Tuning a nanobody against a bacterial esterase

The target is an esterase from Pseudomonadota, with this sequence: MKRAFIIHGYGATPEDHWFSWLAQQLQAAGVATAIPALPDPEQPDFDRWQAALATHLGTPDAQTFYVAHSLGTISLLHFLSAARPAQIGGIFLVSGFDGRLPALPVIGDFNVDAYADRARIDHAALRAMTPQIHHVISDNDRVVAPERSLQLAERLGGTVHRVANGGHFLASDGFRTLPPLWQAMQEGGV

The binder is a 121-residue nanobody, which starts as: EVQLVESGGGVVQPGGSLRLSCAASGFTFRDYHMSWVRQAPGKGPEWVSWIIGGINIKFYADSVKGRFTISRDNSKNTLYLQMNSLRPEDTALYYCARDAQPGTGDPTVYSSQGTLVTVSS

In silico complex, binder last:
């Protein structure tokens, strides 16, 4: 049975933005779907987030599809790089990045660059796990500059899906659904 | 009928502090990014600060970083700007704005009046 995990970013809950909508699309298509609630989302701790991923995502396999948003993307990529499964179903990255965000504005006491410095991402290994790697990138994202998501796509490979005026794909950017992502997942064999 | 009503302006000496408020109504406040914009006499509008709806991410113009703090109280539908270490060049008419929301096509809405901040001895 196919299954999917939706991994939220900084400051979010499983009910935010487009997460529940996507889960409904996946469940209607017969895909068992979960959205783990990661701990202290306004003060993410790298070790606690990785422990939560290990607990909720279990052992990656060829029937499992992963969707991640923002800080969830670098967190997922590290998790998969460390777990090193032979195969997975696919990776779908929304506003993804794999390193520091030098143009990022102030986020209270959370240091995103320090978090990112903890990540150990093996791009070649990730490419070998699945032919289904997809990037959803907004042209005007002010939180994760589109150039950073494009650089990740260049290093990791896969298909790039550009969205005009997507912002950071938040509910506050007007995104309670994200049809290009669902379309990419259908193309990706979900 | 989106309405934005700002208050808290006044006359203050250099080095002083002021706190601006912007009371919002007619829309779901927490669902929108909000900003402060100022216009000094004889100049064009300048974005001062911006706060993302739904998450705690804040942006500041270089001219105010370290001195101004934007915040919001979603339970009171109110946006704030704490202005410390005020300088004469901060003198301006300050407006709050509900930012455009690209995913729905909603446009930017500015407060109609502004609140005047004057920094002088």
């Amino acid at each position: 049975m196919k299954r999917a995990f939706i991994i939220h970013g900084y400051g979010a809950t499983p009910e935010d933005h487009w997460f529940s909508w996507l889960a409904q699309q996946l469940q209607a298509a017969g895909v068992a779907t979960a959205i783990p609630a990661l701990p202290d989302p306004e003060q993410p701790d790298f070790d606690r987030w990785q422990a939560a991923l290990a607990t909720h995502l279990g052992t990656p396999d060829a029937q499992t599809f992963y969707v991640a948003h923002s800080l969830g993307t670098i967190s997922l990529l590290h998790f998969l790089s460390a777990a090193r499964p032979a195969q997975i179903g696919g990776i779908f990255l929304v506003s993804g990045f794999d390193g520091r965000l030098p143009a990022l504005p102030v986020i209270g006491d959370f240091n995103v660059d320090a978090y990112a410095d903890r990540a150990r991402i093996d791009h070649a290994a990730l490419r070998a796990m699945t032919p289904q790697i997809h990037h959803v990138i907004s042209d005007n994202d002010r939180v994760v500059a589109p150039e950073r998501s494009l650089q990740l796509a260049e290093r990791l490979g896969g298909t790039v899906h550009r969205v005009a005026n997507g912002g950071h794909f938040l509910a506050s950017d007007g995104f309670r659904t994200l049809p290009p992502l669902w379309q990419a997942m259908q193309e990706g064999g979900v | 009928e989106v309405q934005l009503v700002e208050s808290g302006g006044g006359v203050v000496q250099p080095g002083g502090s002021l706190r601006l408020s912007c009371a919002a109504s007619g829309f779901t406040f927490r669902d929108y990014h909000m900003s402060w914009v100022r216009q000094a006499p004889g100049k064009g509008p300048e974005w001062v600060s911006w706060i993302i709806g739904g998450i705690n991410i804040k942006f500041y113009a270089d001219s105010v970083k370290g001195r101004f703090t934007i915040s919001r109280d979603n339970s009171k539908n109110t946006l704030y700007l704490q202005m410390n270490s005020l300088r004469p060049e901060d003198t301006a008419l300050y407006y709050c704005a509900r930012d455009a929301q690209p995913g729905t096509g909603d446009p930017t809405v500015y407060s109609s009046q502004g609140t005047l901040v004057t920094v002088s001895s």

The site on the target consists mostly of loops. It includes a short helical stretch carrying Ser172 and Asp173, hydrophobic residues such as Ile107, Val143 and Leu170, and the charged Arg142 and Arg176. Numbering is sequential along each chain and follows no antibody scheme.

All structures and changes in binding here come from computation, not measurement. Each variant is made from the parent sequence, meaning the best design so far, and compared with it.

Q: The binder's His33, in CDR1, rests against target Ser172 and hydrogen-bonds to Asp173. Would you expect His33→Asn to help it engage the target?

A: No, it is predicted to hinder engagement greatly, so the parent sequence stays. The variant cannot be placed reliably on the target. In these surroundings, the shorter asparagine may struggle to reach histidine's partners.

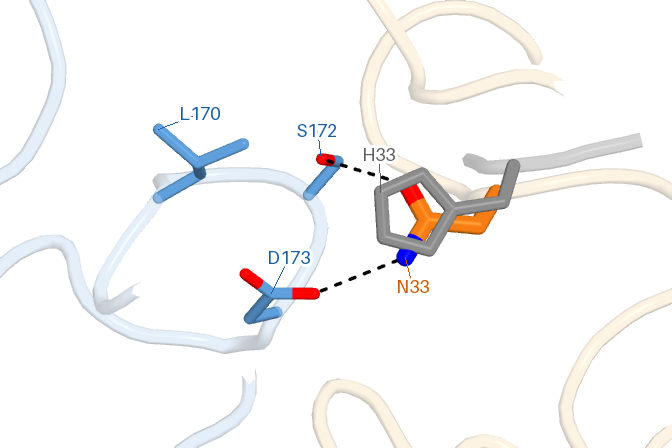
His33→Asn near target Leu170, Ser172 and Asp173, with the old side chain gray, the new one orange and target residues blue. Each close-up shows one of several predicted models, with close polar atoms joined by dashes; some don't hold up in repeat predictions, and the text doesn't count them.

Q: Binder Asp31 forms a salt bridge with target Arg176. In CDR2, the Gly53 backbone hydrogen-bonds to target Ser172, and Asn56 grazes target Tyr10 and residues 106 to 108. Can Asp31→Arg, Gly53→Asp and Asn56→Tyr together be regarded as beneficial?

A: No, they are predicted to be detrimental and are dropped. No dependable pose emerges. Arginine could repel target Arg176, and aspartate could crowd the backbone bond, but the effects cannot be separated.

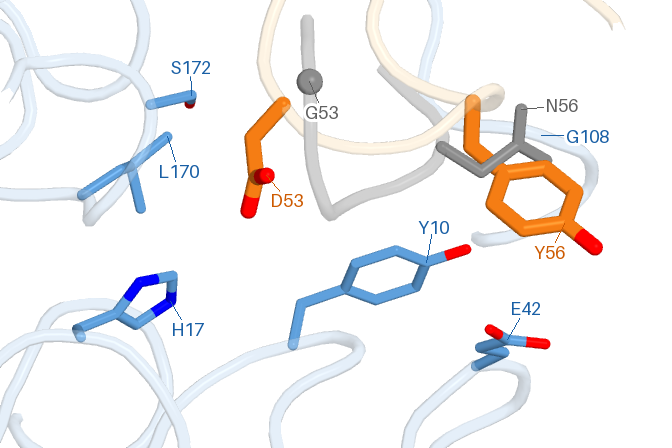
Asn56→Tyr and Gly53→Asp, with target Tyr10, His17, Glu42, Gly108, Leu170 and Ser172.

Q: Binder Ile52 lightly touches target Val143, Leu170 and Ser172. Gln101, in CDR3, lies along target residues 172 to 174 and bonds to the backbone of Ser172, a residue His33 also contacts. Would His33→Asn, Ile52→Ser and Gln101→Leu make the binder better?

A: Probably not; predicted binding looks worse, and the parent sequence stands. The new contacts are uncertain, though leucine cannot supply glutamine's side-chain hydrogen bond.

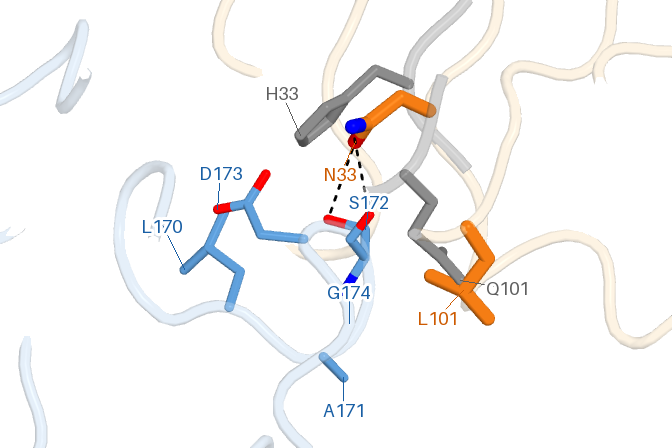
Gln101→Leu and His33→Asn beside target residues Leu170 to Gly174.

Q: Binder Ile55 sits against target Gly11 and Leu170, Ile57 against target Pro105, Ile107 and Val143, and Pro102 against target Asn165 and Asp173. What happens to binding if we go with Ile55→Val, Ile57→Phe and Pro102→Leu?

A: It is predicted to get much weaker, with no convincing placement, so none is kept. All three remain hydrophobic, which suggests that shape, or proline's stiffness, matters too.

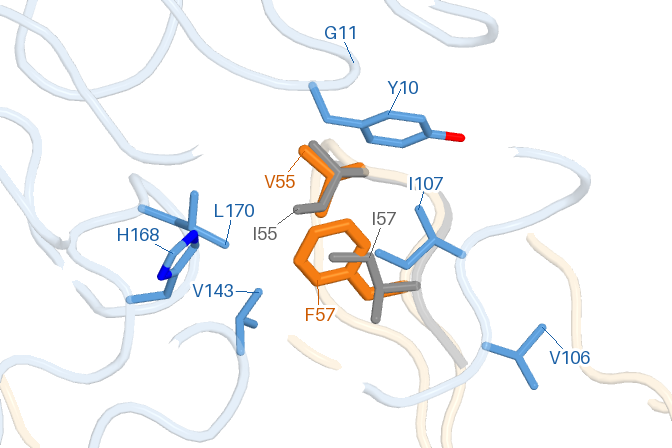
Ile57→Phe and Ile55→Val among target Tyr10, Gly11, Ile107, Val143 and Leu170.

Q: Binder Tyr32 brushes target Ser172, Ile57 meets the hydrophobic patch, and Gly103 bonds backbone to backbone with target Asp173. How would you characterise the effect of Tyr32→His, Ile57→Met and Gly103→Thr?

A: Very unfavourable: computed binding suffers badly, and the set is discarded. Without a trustworthy structure, altered packing and a distorted CDR3 both remain possible causes.

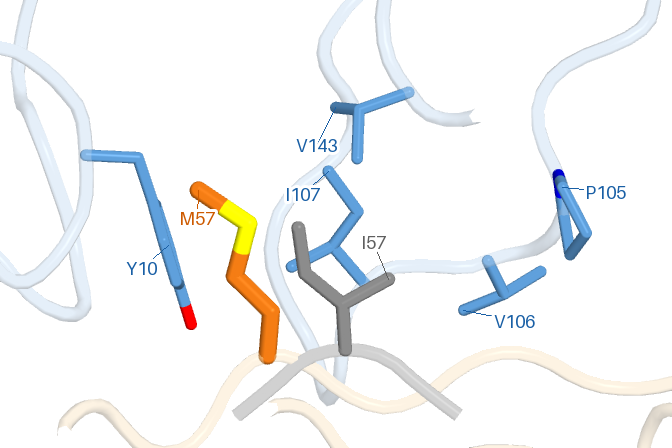
Ile57→Met with target Tyr10, Pro105, Val106, Ile107 and Val143.

Q: Would you expect Gly103→Asp alone, at the binder's backbone contact with target Asp173, to help engagement?

A: No, it is expected to hinder engagement severely, and glycine stays. The pose is unresolved. The added carboxylate may repel Asp173, or the loop may need a conformation that only glycine adopts easily.

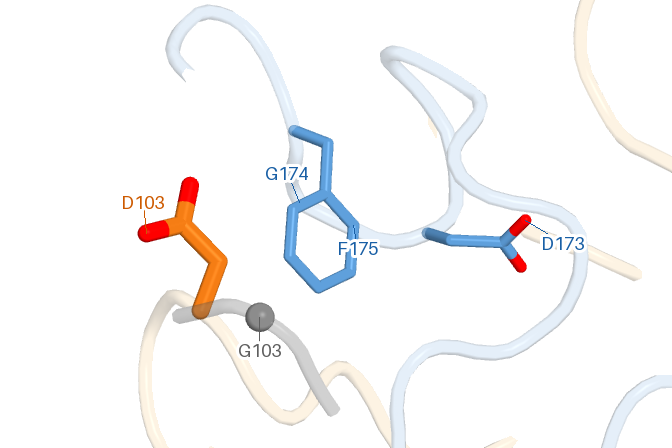
Gly103→Asp beside target Asp173, Gly174 and Phe175.

Q: Take the binder's lightly engaged Asn56, its hydrophobic neighbour Ile57 and the backbone-bonded Gly103. Can Asn56→Ile, Ile57→Val and Gly103→Tyr be regarded as beneficial?

A: No, they are modelled as highly detrimental and are left behind. No reliable contacts emerge. Every variant replacing Gly103 fares badly, which fits a need for glycine better than charge repulsion alone, although only aspartate is tested by itself.

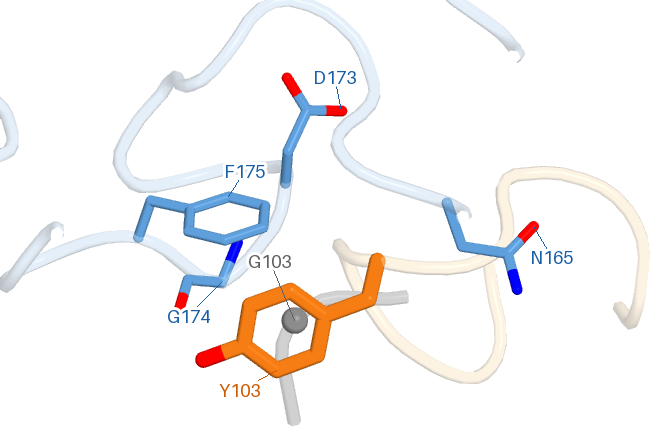
Gly103→Tyr laid onto the earlier design's pose, with target Asn165, Asp173, Gly174 and Phe175.

Q: Binder Tyr32 makes only glancing contact with target Ser172. Would Tyr32→Asn make the binder better?

A: Probably not; it looks worse in the prediction, so tyrosine remains. The variant has no settled pose, and so slight a contact does not explain the loss. Perhaps the ring supports the binder's own loops.

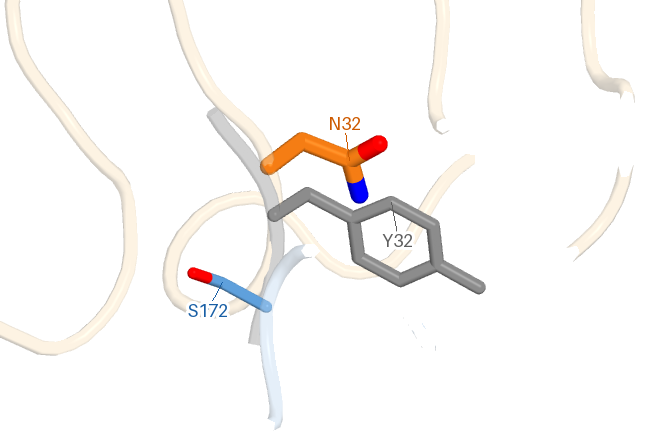
Tyr32→Asn near target Ser172.

Q: Binder Asn56 skims target Tyr10 and the loop around Gly108. What happens if we go with Asn56→Tyr on its own?

A: Predicted binding gets weaker, and the swap is dropped. The new contacts are unclear, but a bulky ring may fit poorly at this edge.

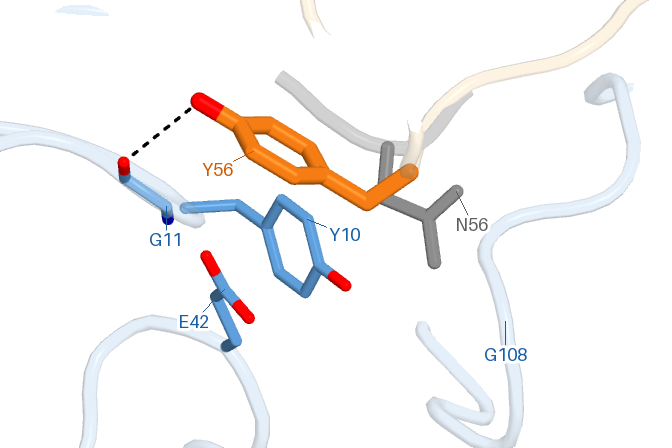
Asn56→Tyr with target Tyr10, Gly11, Glu42 and Gly108.

Q: Binder Gln101 hydrogen-bonds to the backbone of target Ser172. How would you characterise Gln101→Leu alone?

A: Strongly unfavourable: modelled binding suffers, no firm pose is found, and glutamine stays. Leucine probably leaves a polar backbone group without a partner. Curiously, this swap and His33→Asn each cost more alone than they do together with Ile52→Ser, so the effects do not simply add.

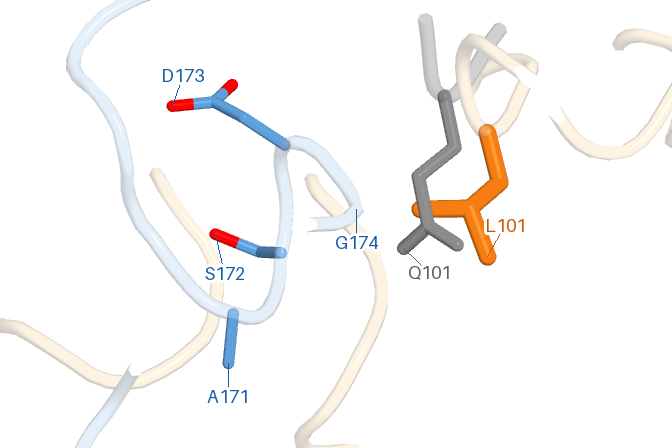
Gln101→Leu against target Ala171, Ser172, Asp173 and Gly174.

Q: Binder Ile52 just reaches target Val143, Leu170 and Ser172, while Gly105 and Val109 in CDR3 have no lasting target contact. Would you expect Ile52→Pro, Gly105→Asp and Val109→Thr to help?

A: No, they are predicted to hinder engagement sharply, and the parent sequence is unchanged. The placement is uncertain and the old contacts explain little; a change in loop shape is one possibility.

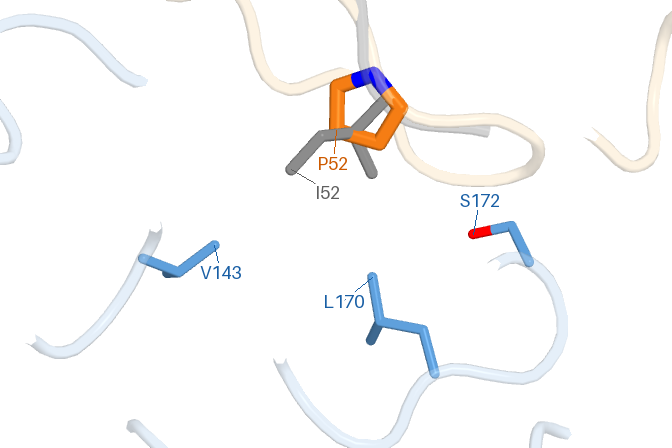
Ile52→Pro near target Val143, Leu170 and Ser172.

Q: Can Asn56→Leu, at the binder's faint contact with target Tyr10 and Gly108, be regarded as beneficial?

A: No, it is computed to be detrimental and is not kept. There is no clear pose, but losses with both leucine and tyrosine suggest that this position suits a small polar residue, perhaps to maintain the CDR2 turn.

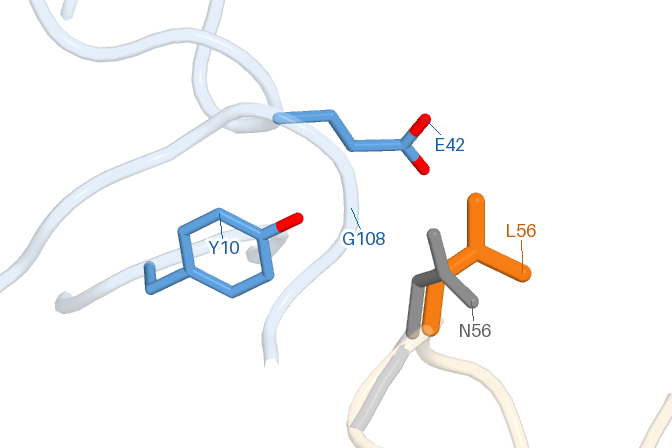
Asn56→Leu with target Tyr10, Glu42 and Gly108.

Q: Binder His33 contacts target Ser172 and Asp173, Ile52 grazes the surface nearby, and Val109 has no steady target partner. Would His33→Asn, Ile52→Pro and Val109→Thr make the binder better?

A: Probably, yes. Predicted binding improves, and this becomes the parent sequence. Asn33 hydrogen-bonds to Ser172 as well as Asp173, still resting against the serine. Pro52 lightly touches target Leu170 and Ser172, and Thr109 makes no consistent contact.

Since His33→Asn alone does badly, proline may reshape the neighbourhood so that asparagine can reach, though a role for Thr109 is not excluded. The earlier variant with Pro52 and Thr109 may have suffered from keeping His33, from gaining Asp105, or both.

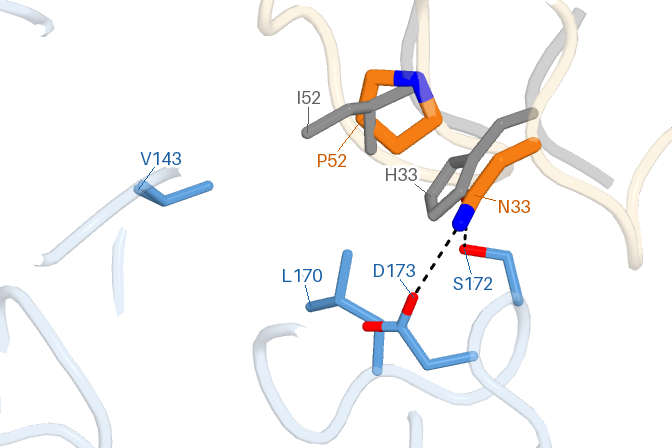
His33→Asn and Ile52→Pro with target Val143, Leu170, Ser172 and Asp173.

Q: Binder Asn33 now bonds to target Ser172 and Asp173. What happens to binding if we go back with Asn33→His?

A: It is predicted to get far weaker, and the pose becomes unreliable, so Asn33 stays. Pro52 and Thr109 are therefore not enough by themselves. Histidine seems to suit the original surroundings, and asparagine the new ones.

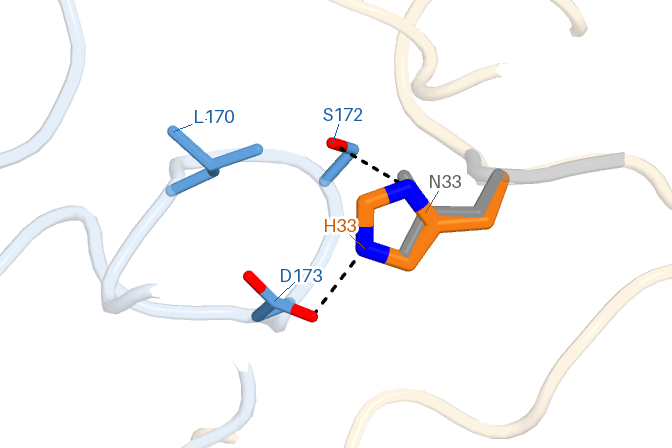
Asn33→His beside target Leu170, Ser172 and Asp173.

Q: Binder Gly54, in CDR2, has only a marginal contact with target Gly11. How would you characterise the effect of Gly54→Ser?

A: Favourable: predicted binding improves, and the swap is kept. Ser54 hydrogen-bonds with target Ser172, involving the backbone and side chain of each. Its small hydroxyl-bearing side chain probably extends the polar network without crowding it.

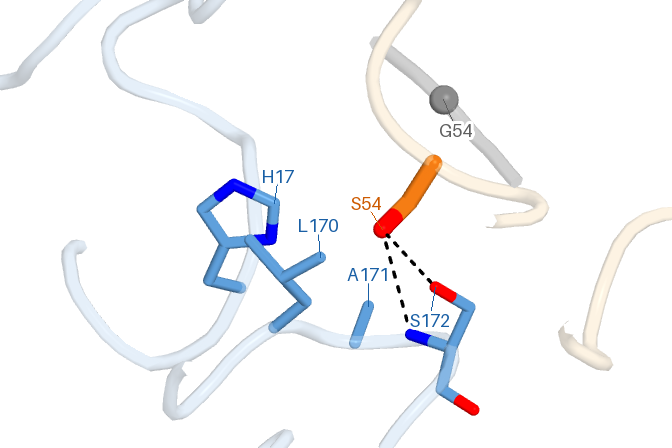
Gly54→Ser with target His17, Leu170, Ala171 and Ser172.

The best design carries His33→Asn, Ile52→Pro, Gly54→Ser and Val109→Thr. It is predicted to bind far better than the start, although confidence in its modelled interface is only moderate. Its sequence is: EVQLVESGGGVVQPGGSLRLSCAASGFTFRDYNMSWVRQAPGKGPEWVSWIPGSINIKFYADSVKGRFTISRDNSKNTLYLQMNSLRPEDTALYYCARDAQPGTGDPTTYSSQGTLVTVSS

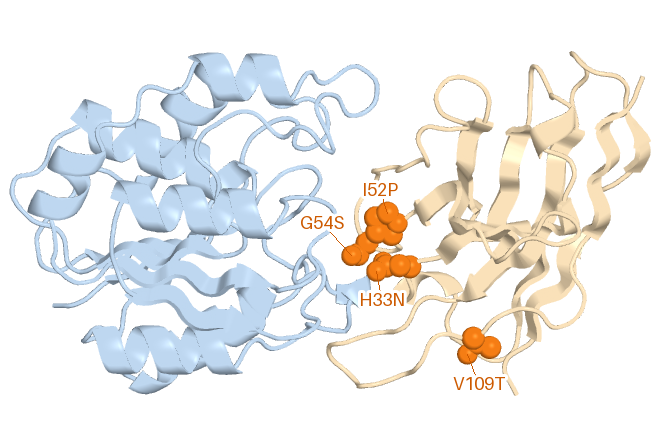
The final complex, with the target pale blue, the binder pale orange and side chains that differ from the start as orange spheres.

The predictions favour a binder that surrounds target Ser172 and Asp173 with hydrogen bonds. That means small polar side chains at Asn33 and Ser54, a longer amide at Gln101, and backbone contacts from Gly53 and Gly103. Asn33 is favoured in company with Pro52 and Thr109, so those swaps are best carried together.

Around this centre, the modelled binder uses aromatic Trp50 and Phe59 against target Arg142 and Val143, and branched hydrophobic Ile55 and Ile57 against target Leu170 and the Ile107 patch respectively. Binder Pro102 rests on target Asn165 and Asp173, and acidic Asp31 pairs with target Arg176. None of these positions is tested alone.

The predictions disfavour replacing binder Gly103, putting leucine at 101, trading Tyr32 for asparagine, or placing large hydrophobic side chains at 56.